# Substitutions in a minibinder against an MLLE-like domain

The target is an MLLE-like domain-containing protein from Poaceae.

Target sequence: MSIGKMAQAMDREASNQEKARDEDPQQKLREKAVNEVRRLEFTGSEVIKAAGVFVRMPDQMGMLFALPEPLRREYIVDMLRDEAARREREVKVKVLV

Starting binder: SSEYVAEVGEEAKETLAELEEVQELVDANPGDPELIDRLLEIAVKLSSIEEDAEVLIKFDPNARELYDMASGLRVVAEALAERVKALQ

Predicted starting complex, target first:
Amino acid sequence: MSIGKMAQAMDREASNQEKARDEDPQQKLREKAVNEVRRLEFTGSEVIKAAGVFVRMPDQMGMLFALPEPLRREYIVDMLRDEAARREREVKVKVLV
Amino acid sequence: SSEYVAEVGEEAKETLAELEEVQELVDANPGDPELIDRLLEIAVKLSSIEEDAEVLIKFDPNARELYDMASGLRVVAEALAERVKALQ
């Protein structure tokens, strides 16, 4: 094995490791999902709430993109309705107990 | 960006005005049976604003002040609710 082939192999391995770290699939998917919510013309408040859901429940992002584009807005509407219900329930337990 | 912080901040200002109104009602008639429902609604809004601000801190450090304000307002709303509960 030549020194040149060994150096090329080491360079390729280092580049693959750096590329893998720089391309965190969850981070890229979160950015893509947030941009999709913005494209669907949700309000800033709704975008923030959706972002919070995607952090806690990353499978929701996968489902969003698995859906045909015309169904995505209603998916987000339903997701945010569930989020509002969760937030209300948690506060009611805290205040009324 | 700062546009999200401004939007959540406007929600916080509106909710603060509601909390101030209810605080006056508590001071005037703490036995009013409608107060607990109003305070619950306000606490839900403040908790939601606090959670939104917490998400925003990850992207915009200026959201820290909004988060701290929302957290403080939530504590005030909860304390008023406890006061009203104790009087009913």

Every structure and outcome here reflects a prediction model's reading of the interface rather than a laboratory measurement.

## Trial 1: E11L+V55S

Binder Glu11, on helix 1, grazes target Ser45, while binder Val55, on helix 2, rests against target Ile48. The pair is predicted to be tolerated, without gain, so the starting design remains the parent. Ser55 makes only glancing contacts, but the pose shifts and binder Phe59 meets target Arg30, perhaps compensating.

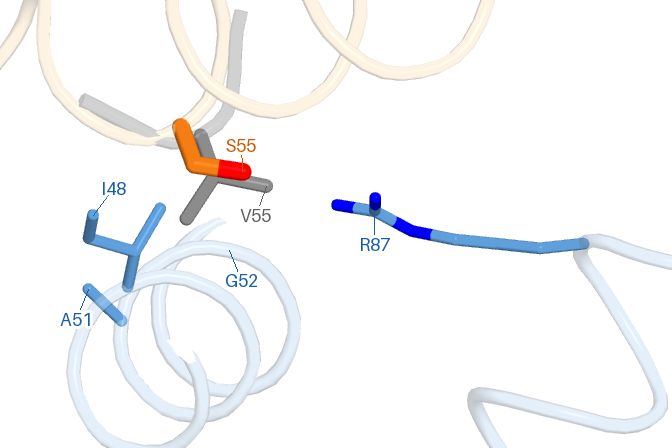
V55S near target Ile48, Ala51, Gly52 and Arg87, with the old side chain gray, the new orange and the target blue. Each close-up shows one of several predicted models, with close polar atoms joined by dashes; a bond that most other predictions lack is treated as absent in the text.

## Trial 2: I49A

Ile49, on binder helix 2, has no lasting contact with the target. The substitution is expected to enhance affinity and enters the parent. Alanine makes no steady contact either, so the contacts leave the gain unexplained.

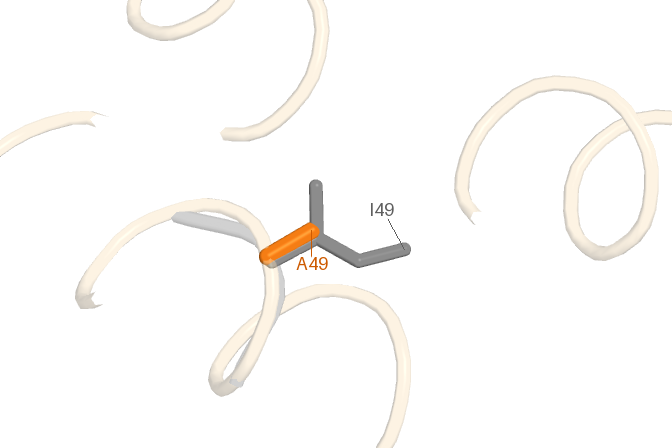
I49A, with no target residue near enough to draw.

## Trial 3: S1M+F59Y

The binder's N-terminal Ser1 has no steady partner, and its Phe59 lies against target Met6 and Met10. This design is less likely to bind, by the model. Neither new residue holds a contact. A hydroxyl may suit the methionines poorly, though F59Y is not tested alone.

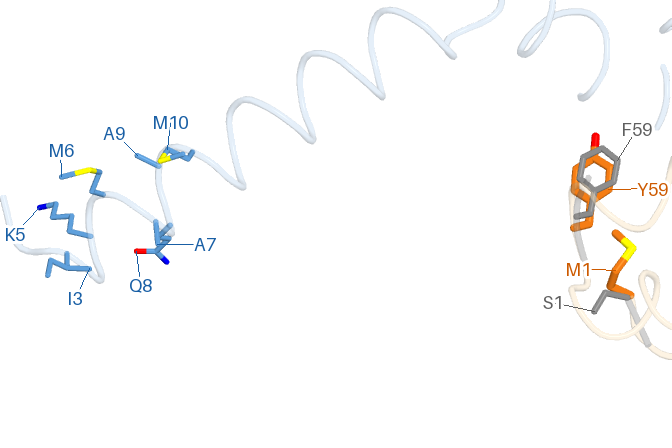
F59Y and S1M, with target residues including Ile3, Met6 and Met10.

## Trial 4: A81E

Ala81, on binder helix 3, just brushes target Val95. The substitution is predicted to be very damaging. Glutamate also only brushes Val95, while binder Leu40 and Lys85 lose their hold on it. That rearrangement may contribute, but hardly explains so large an effect.

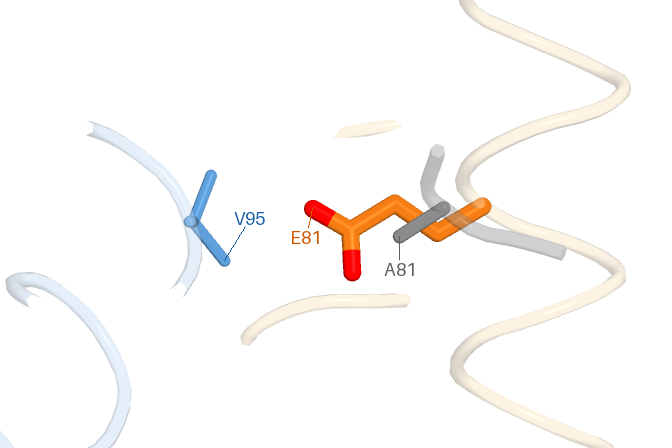
A81E beside target Val95.

## Trial 5: Y4D

Tyr4, on binder helix 1, covers target Ser2, Ile3, Gly44 and Ile48. Aspartate is expected to reduce affinity. It forms a salt bridge with target Arg38 but retains only the Ile48 packing, suggesting that a charge pair cannot replace the lost nonpolar surface.

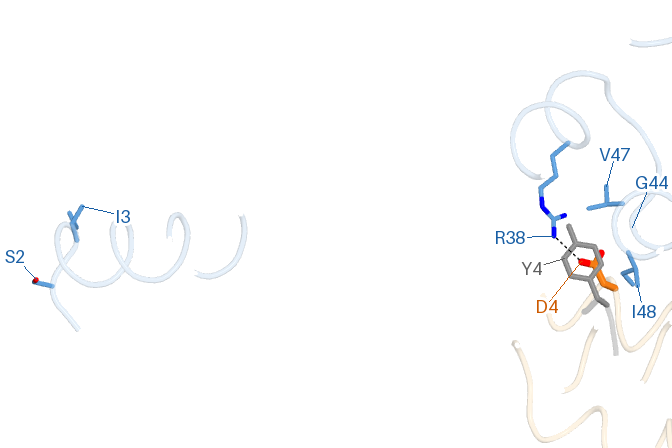
Y4D among target Ser2, Ile3, Arg38, Gly44, Val47 and Ile48.

## Trial 6: L40V+S48Q+D52H

Along binder helix 2, Leu40 touches target Val95 and Leu96, Ser48 hydrogen-bonds to target Arg87, and Asp52 forms salt bridges with target Lys49 and Arg87. By the model, the variant is far less likely to bind. It cannot be placed reliably, so its contacts are unknown. Disruption around Arg87 is a plausible cause.

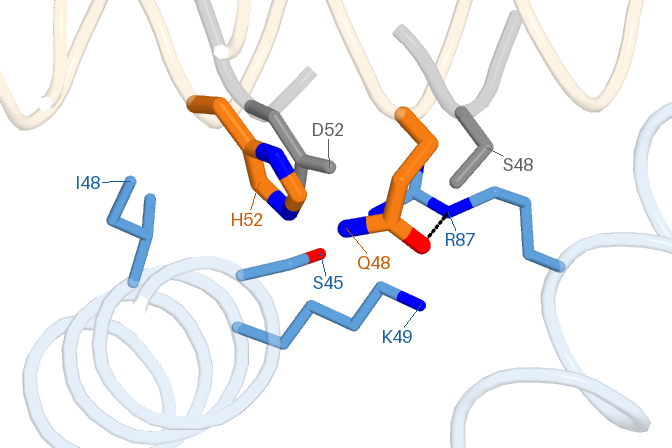
D52H and S48Q, with target Ser45, Ile48, Lys49 and Arg87.

## Trial 7: E7Q+S48R+E82G

Binder Glu7 hydrogen-bonds to the backbone of target Ser45, Ser48 holds target Arg87, and Glu82 skims target Lys94 and Val95. The combination is predicted to be damaging. In a shifted pose, Gln7 keeps only target Gly44, and binder Arg48 and Gly82 make marginal contacts. The lost hydrogen bonds may be responsible.

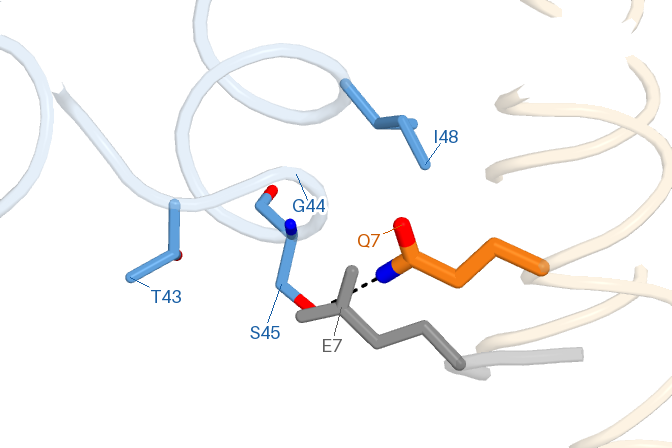
E7Q near target Thr43, Gly44, Ser45 and Ile48.

## Trial 8: Y4D+E51D+K58R

Binder Tyr4 covers the target's Ile48 patch, Glu51 pairs with target Arg86 and Arg87, and Lys58 has no regular partner. Together the substitutions are expected to reduce affinity sharply. The binder moves, Asp4 again pairs with target Arg38, and Asp51 keeps only Arg87. Arg58 touches target Val55 but approaches target Arg30, so repulsion may add to the cost of Y4D.

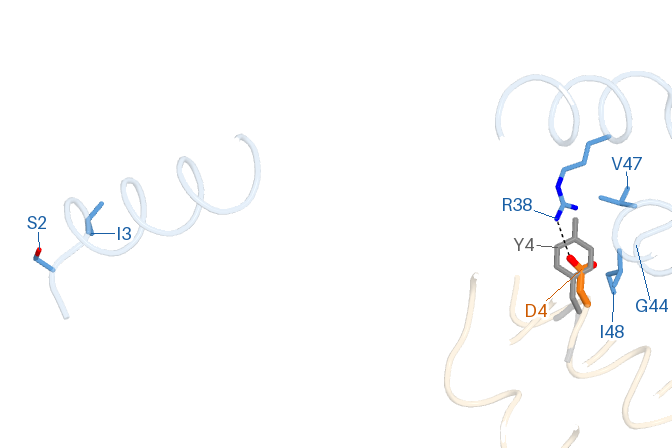
Y4D with target residues including Arg38, Gly44 and Ile48.

## Trial 9: L40F+E51N+E82D

Binder Leu40 sits on target Val95 and Leu96, Glu51 bridges target Arg86 and Arg87, and Glu82 is peripheral. The model rates this variant less likely to bind. The pose shifts and Phe40 adds target Glu88, Val91 and Lys92, but Asn51 loses both salt bridges and Asp82 holds nothing. Polar losses may outweigh the added packing.

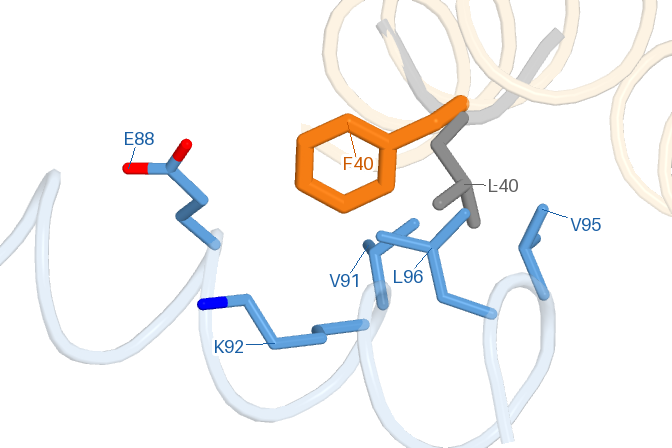
L40F against target Glu88, Val91, Lys92, Val95 and Leu96.

## Trial 10: S1L+K58W

Neither Ser1 nor Lys58 of the binder engages the target steadily. Replacing both is predicted to be strongly damaging. Leu1 reaches target Val34 and Val47, and Trp58 target Arg30 and Val55. However, the pose shifts and binder Glu7 leaves target Gly44 and Ser45, so the added bulk may displace helix 1.

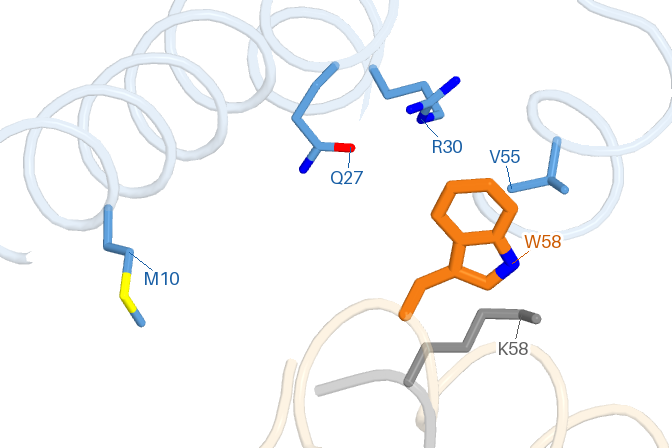
K58W near target Met10, Gln27, Arg30 and Val55.

## Trial 11: S1F+K58R

The same unengaged binder residues, Ser1 and Lys58, change again. A large reduction in affinity is expected. Phe1 finds target Val34 and Arg58 target Val55, while binder Glu7 loses its hydrogen bond to target Ser45. The new contacts seem to come at the expense of better ones.

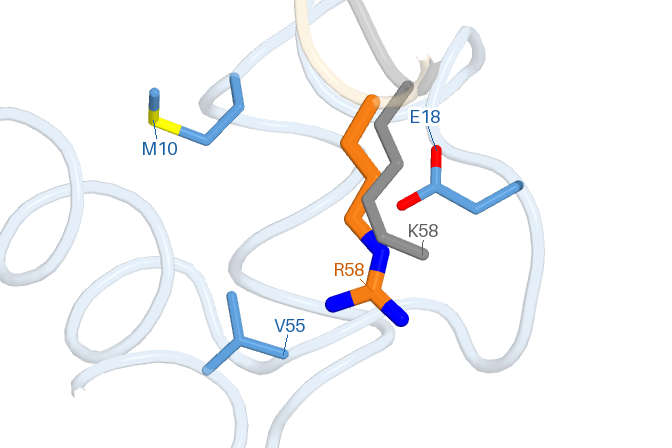
K58R near target Met10, Glu18 and Val55.

## Trial 12: S1W+V55W+L56S

In the binder, Ser1 is free, Val55 meets target Ile48 and Gly52, and Leu56 meets target Ile3 and Ile48. The result is much less likely to bind, by the model. Trp1 lands on Ile48, Trp55 lies on target Gly52 and Val55, and Ser56 scarcely reaches Ile48. Helix 2 probably loses useful hydrophobic packing.

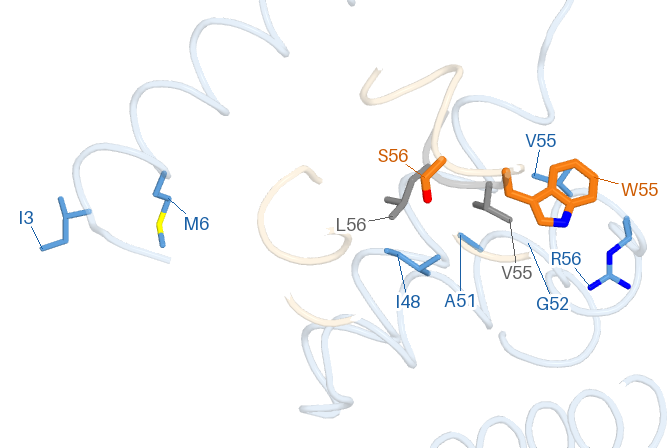
V55W and L56S, with target residues including Ile3, Ile48, Gly52 and Val55.

## Trial 13: S1M+L40F+K58V

Of these binder residues, only Leu40 has steady partners, target Val95 and Leu96. The set is predicted to be advantageous, and all three substitutions join the parent. Phe40 extends over target Glu88, Val91 and Lys92, and Met1 grazes target Val34. Val58 touches target Val55 and makes a backbone hydrogen bond to target Gln27. Broader packing with binder Glu51 intact may explain the gain, though no substitution is isolated.

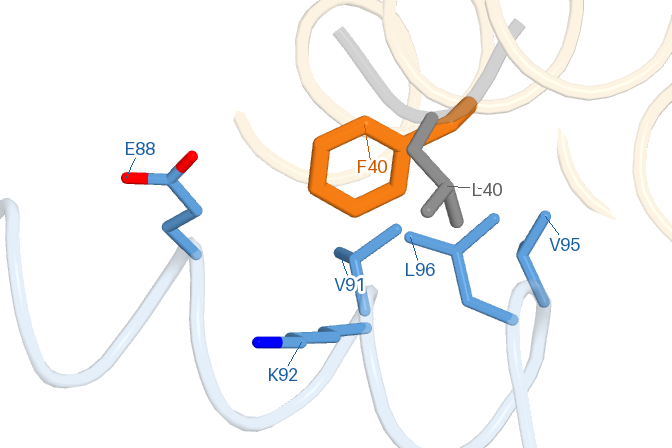
L40F beside target Glu88, Val91, Lys92, Val95 and Leu96.

## Trial 14: Y4L+D27E+K85E

Binder Tyr4 hydrogen-bonds to target Arg38 and covers target Gly44, Val47 and Ile48. Binder Lys85 bonds to the target backbone at Val95 and Val97, while binder Asp27 has no partner. Affinity is expected to change little, and the parent stays. Neither new glutamate holds the target, but Leu4 preserves the packing, which apparently matters more than tyrosine's hydroxyl.

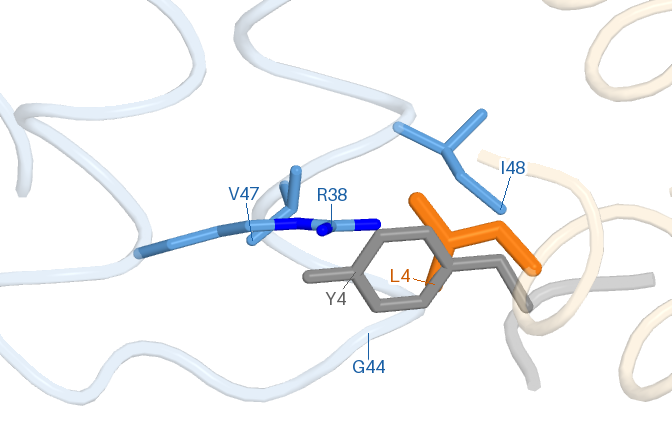
Y4L among target Arg38, Gly44, Val47 and Ile48.

## Trial 15: A63N+A81E

Ala63, in a binder loop, makes no steady contact, and Ala81 grazes target Val95. This variant is more likely to bind, by the model, and becomes the parent. Asn63 stays unengaged, while Glu81 settles against target Lys94 and Val95. Since A81E alone is predicted to be very damaging in trial 4, either Asn63 or the substitutions from trial 13 probably alter its setting.

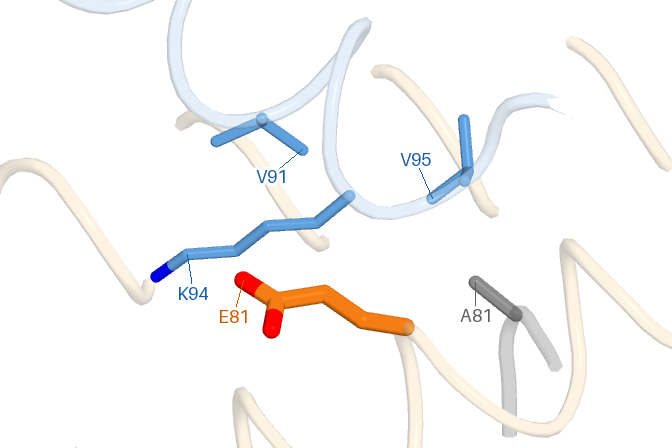
A81E near target Val91, Lys94 and Val95.

## Trial 16: V58G

Binder Val58 leans on target Val55. Glycine is predicted to be tolerated but is not kept. It only skims target Arg21, and binder Phe59 loses target Gln27, Arg30 and Glu31. Renewed packing by binder Glu7 and Asp52 may offset this.

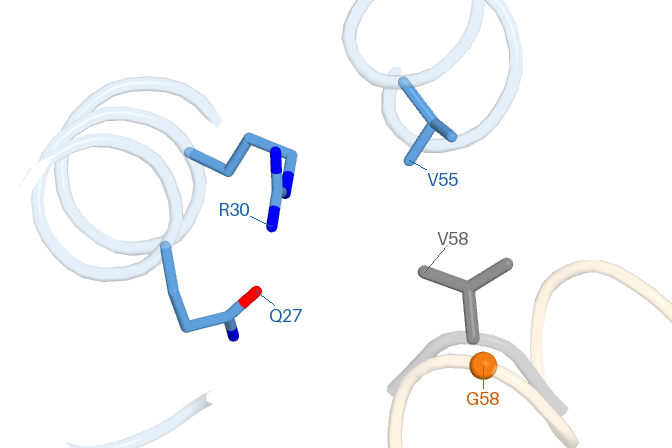
V58G near target Gln27, Arg30 and Val55.

## Trial 17: Y4M+E51Q

Binder Tyr4 contacts target Arg38 and the Ile48 patch, and binder Glu51 pairs with target Arg86 near the target's Glu83 and Glu90. By the model, binding is about as likely as before, so the parent stands. Met4 retains Ile48, and Gln51 hydrogen-bonds to Arg86 and Glu90. Relief of repulsion may balance the lost salt bridge.

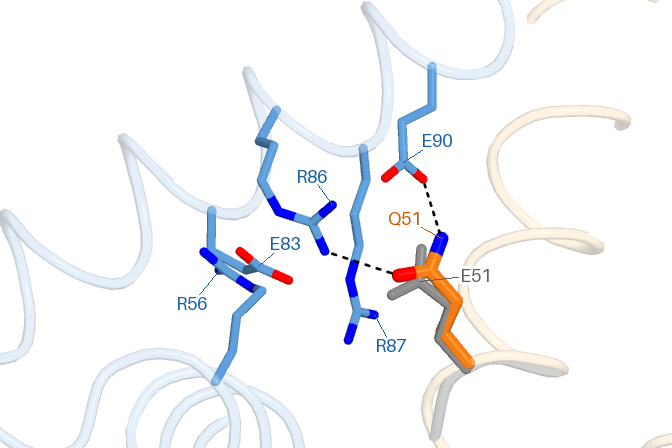
E51Q among target Arg56, Glu83, Arg86, Arg87 and Glu90.

## The resulting design: S1M+L40F+I49A+K58V+A63N+A81E

The best design comes from trial 15. It has a confidently predicted interface and, by the model, is far more likely to bind than the starting binder.

Final sequence: MSEYVAEVGEEAKETLAELEEVQELVDANPGDPELIDRLFEIAVKLSSAEEDAEVLIVFDPNNRELYDMASGLRVVAEALEERVKALQ

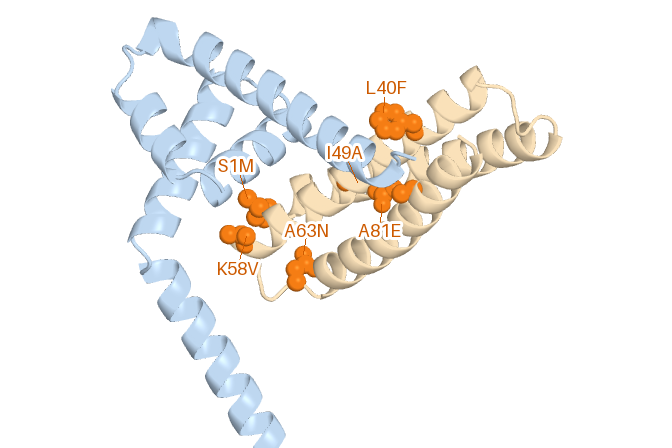
The final complex, with the target pale blue, the binder pale orange and the substituted side chains as orange spheres.

The predictions favor nonpolar cover on two target patches. Around target Ile48, binder positions 4, 55 and 56 supply it, and position 4 accepts tyrosine, leucine or methionine better than aspartate. Around target Val91 and Val95, it comes from binder Phe40, Val44 and Val84, flanked by Glu81 and Lys85.

Between the patches, target Lys49, Arg86 and Arg87 are best matched by a small hydrogen-bonding residue at binder position 48, aspartate at 52, and glutamate or glutamine at 51. Binder Glu7 adds a hydrogen bond to the target backbone at Ser45.

The predictions disfavor combinations that shorten binder residue 51, enlarge 48, place arginine or tryptophan at 58, or put leucine or an aromatic residue at 1, although none of these changes is tested alone. Extra peripheral contacts appear worthwhile only when the central polar network and both patches stay engaged.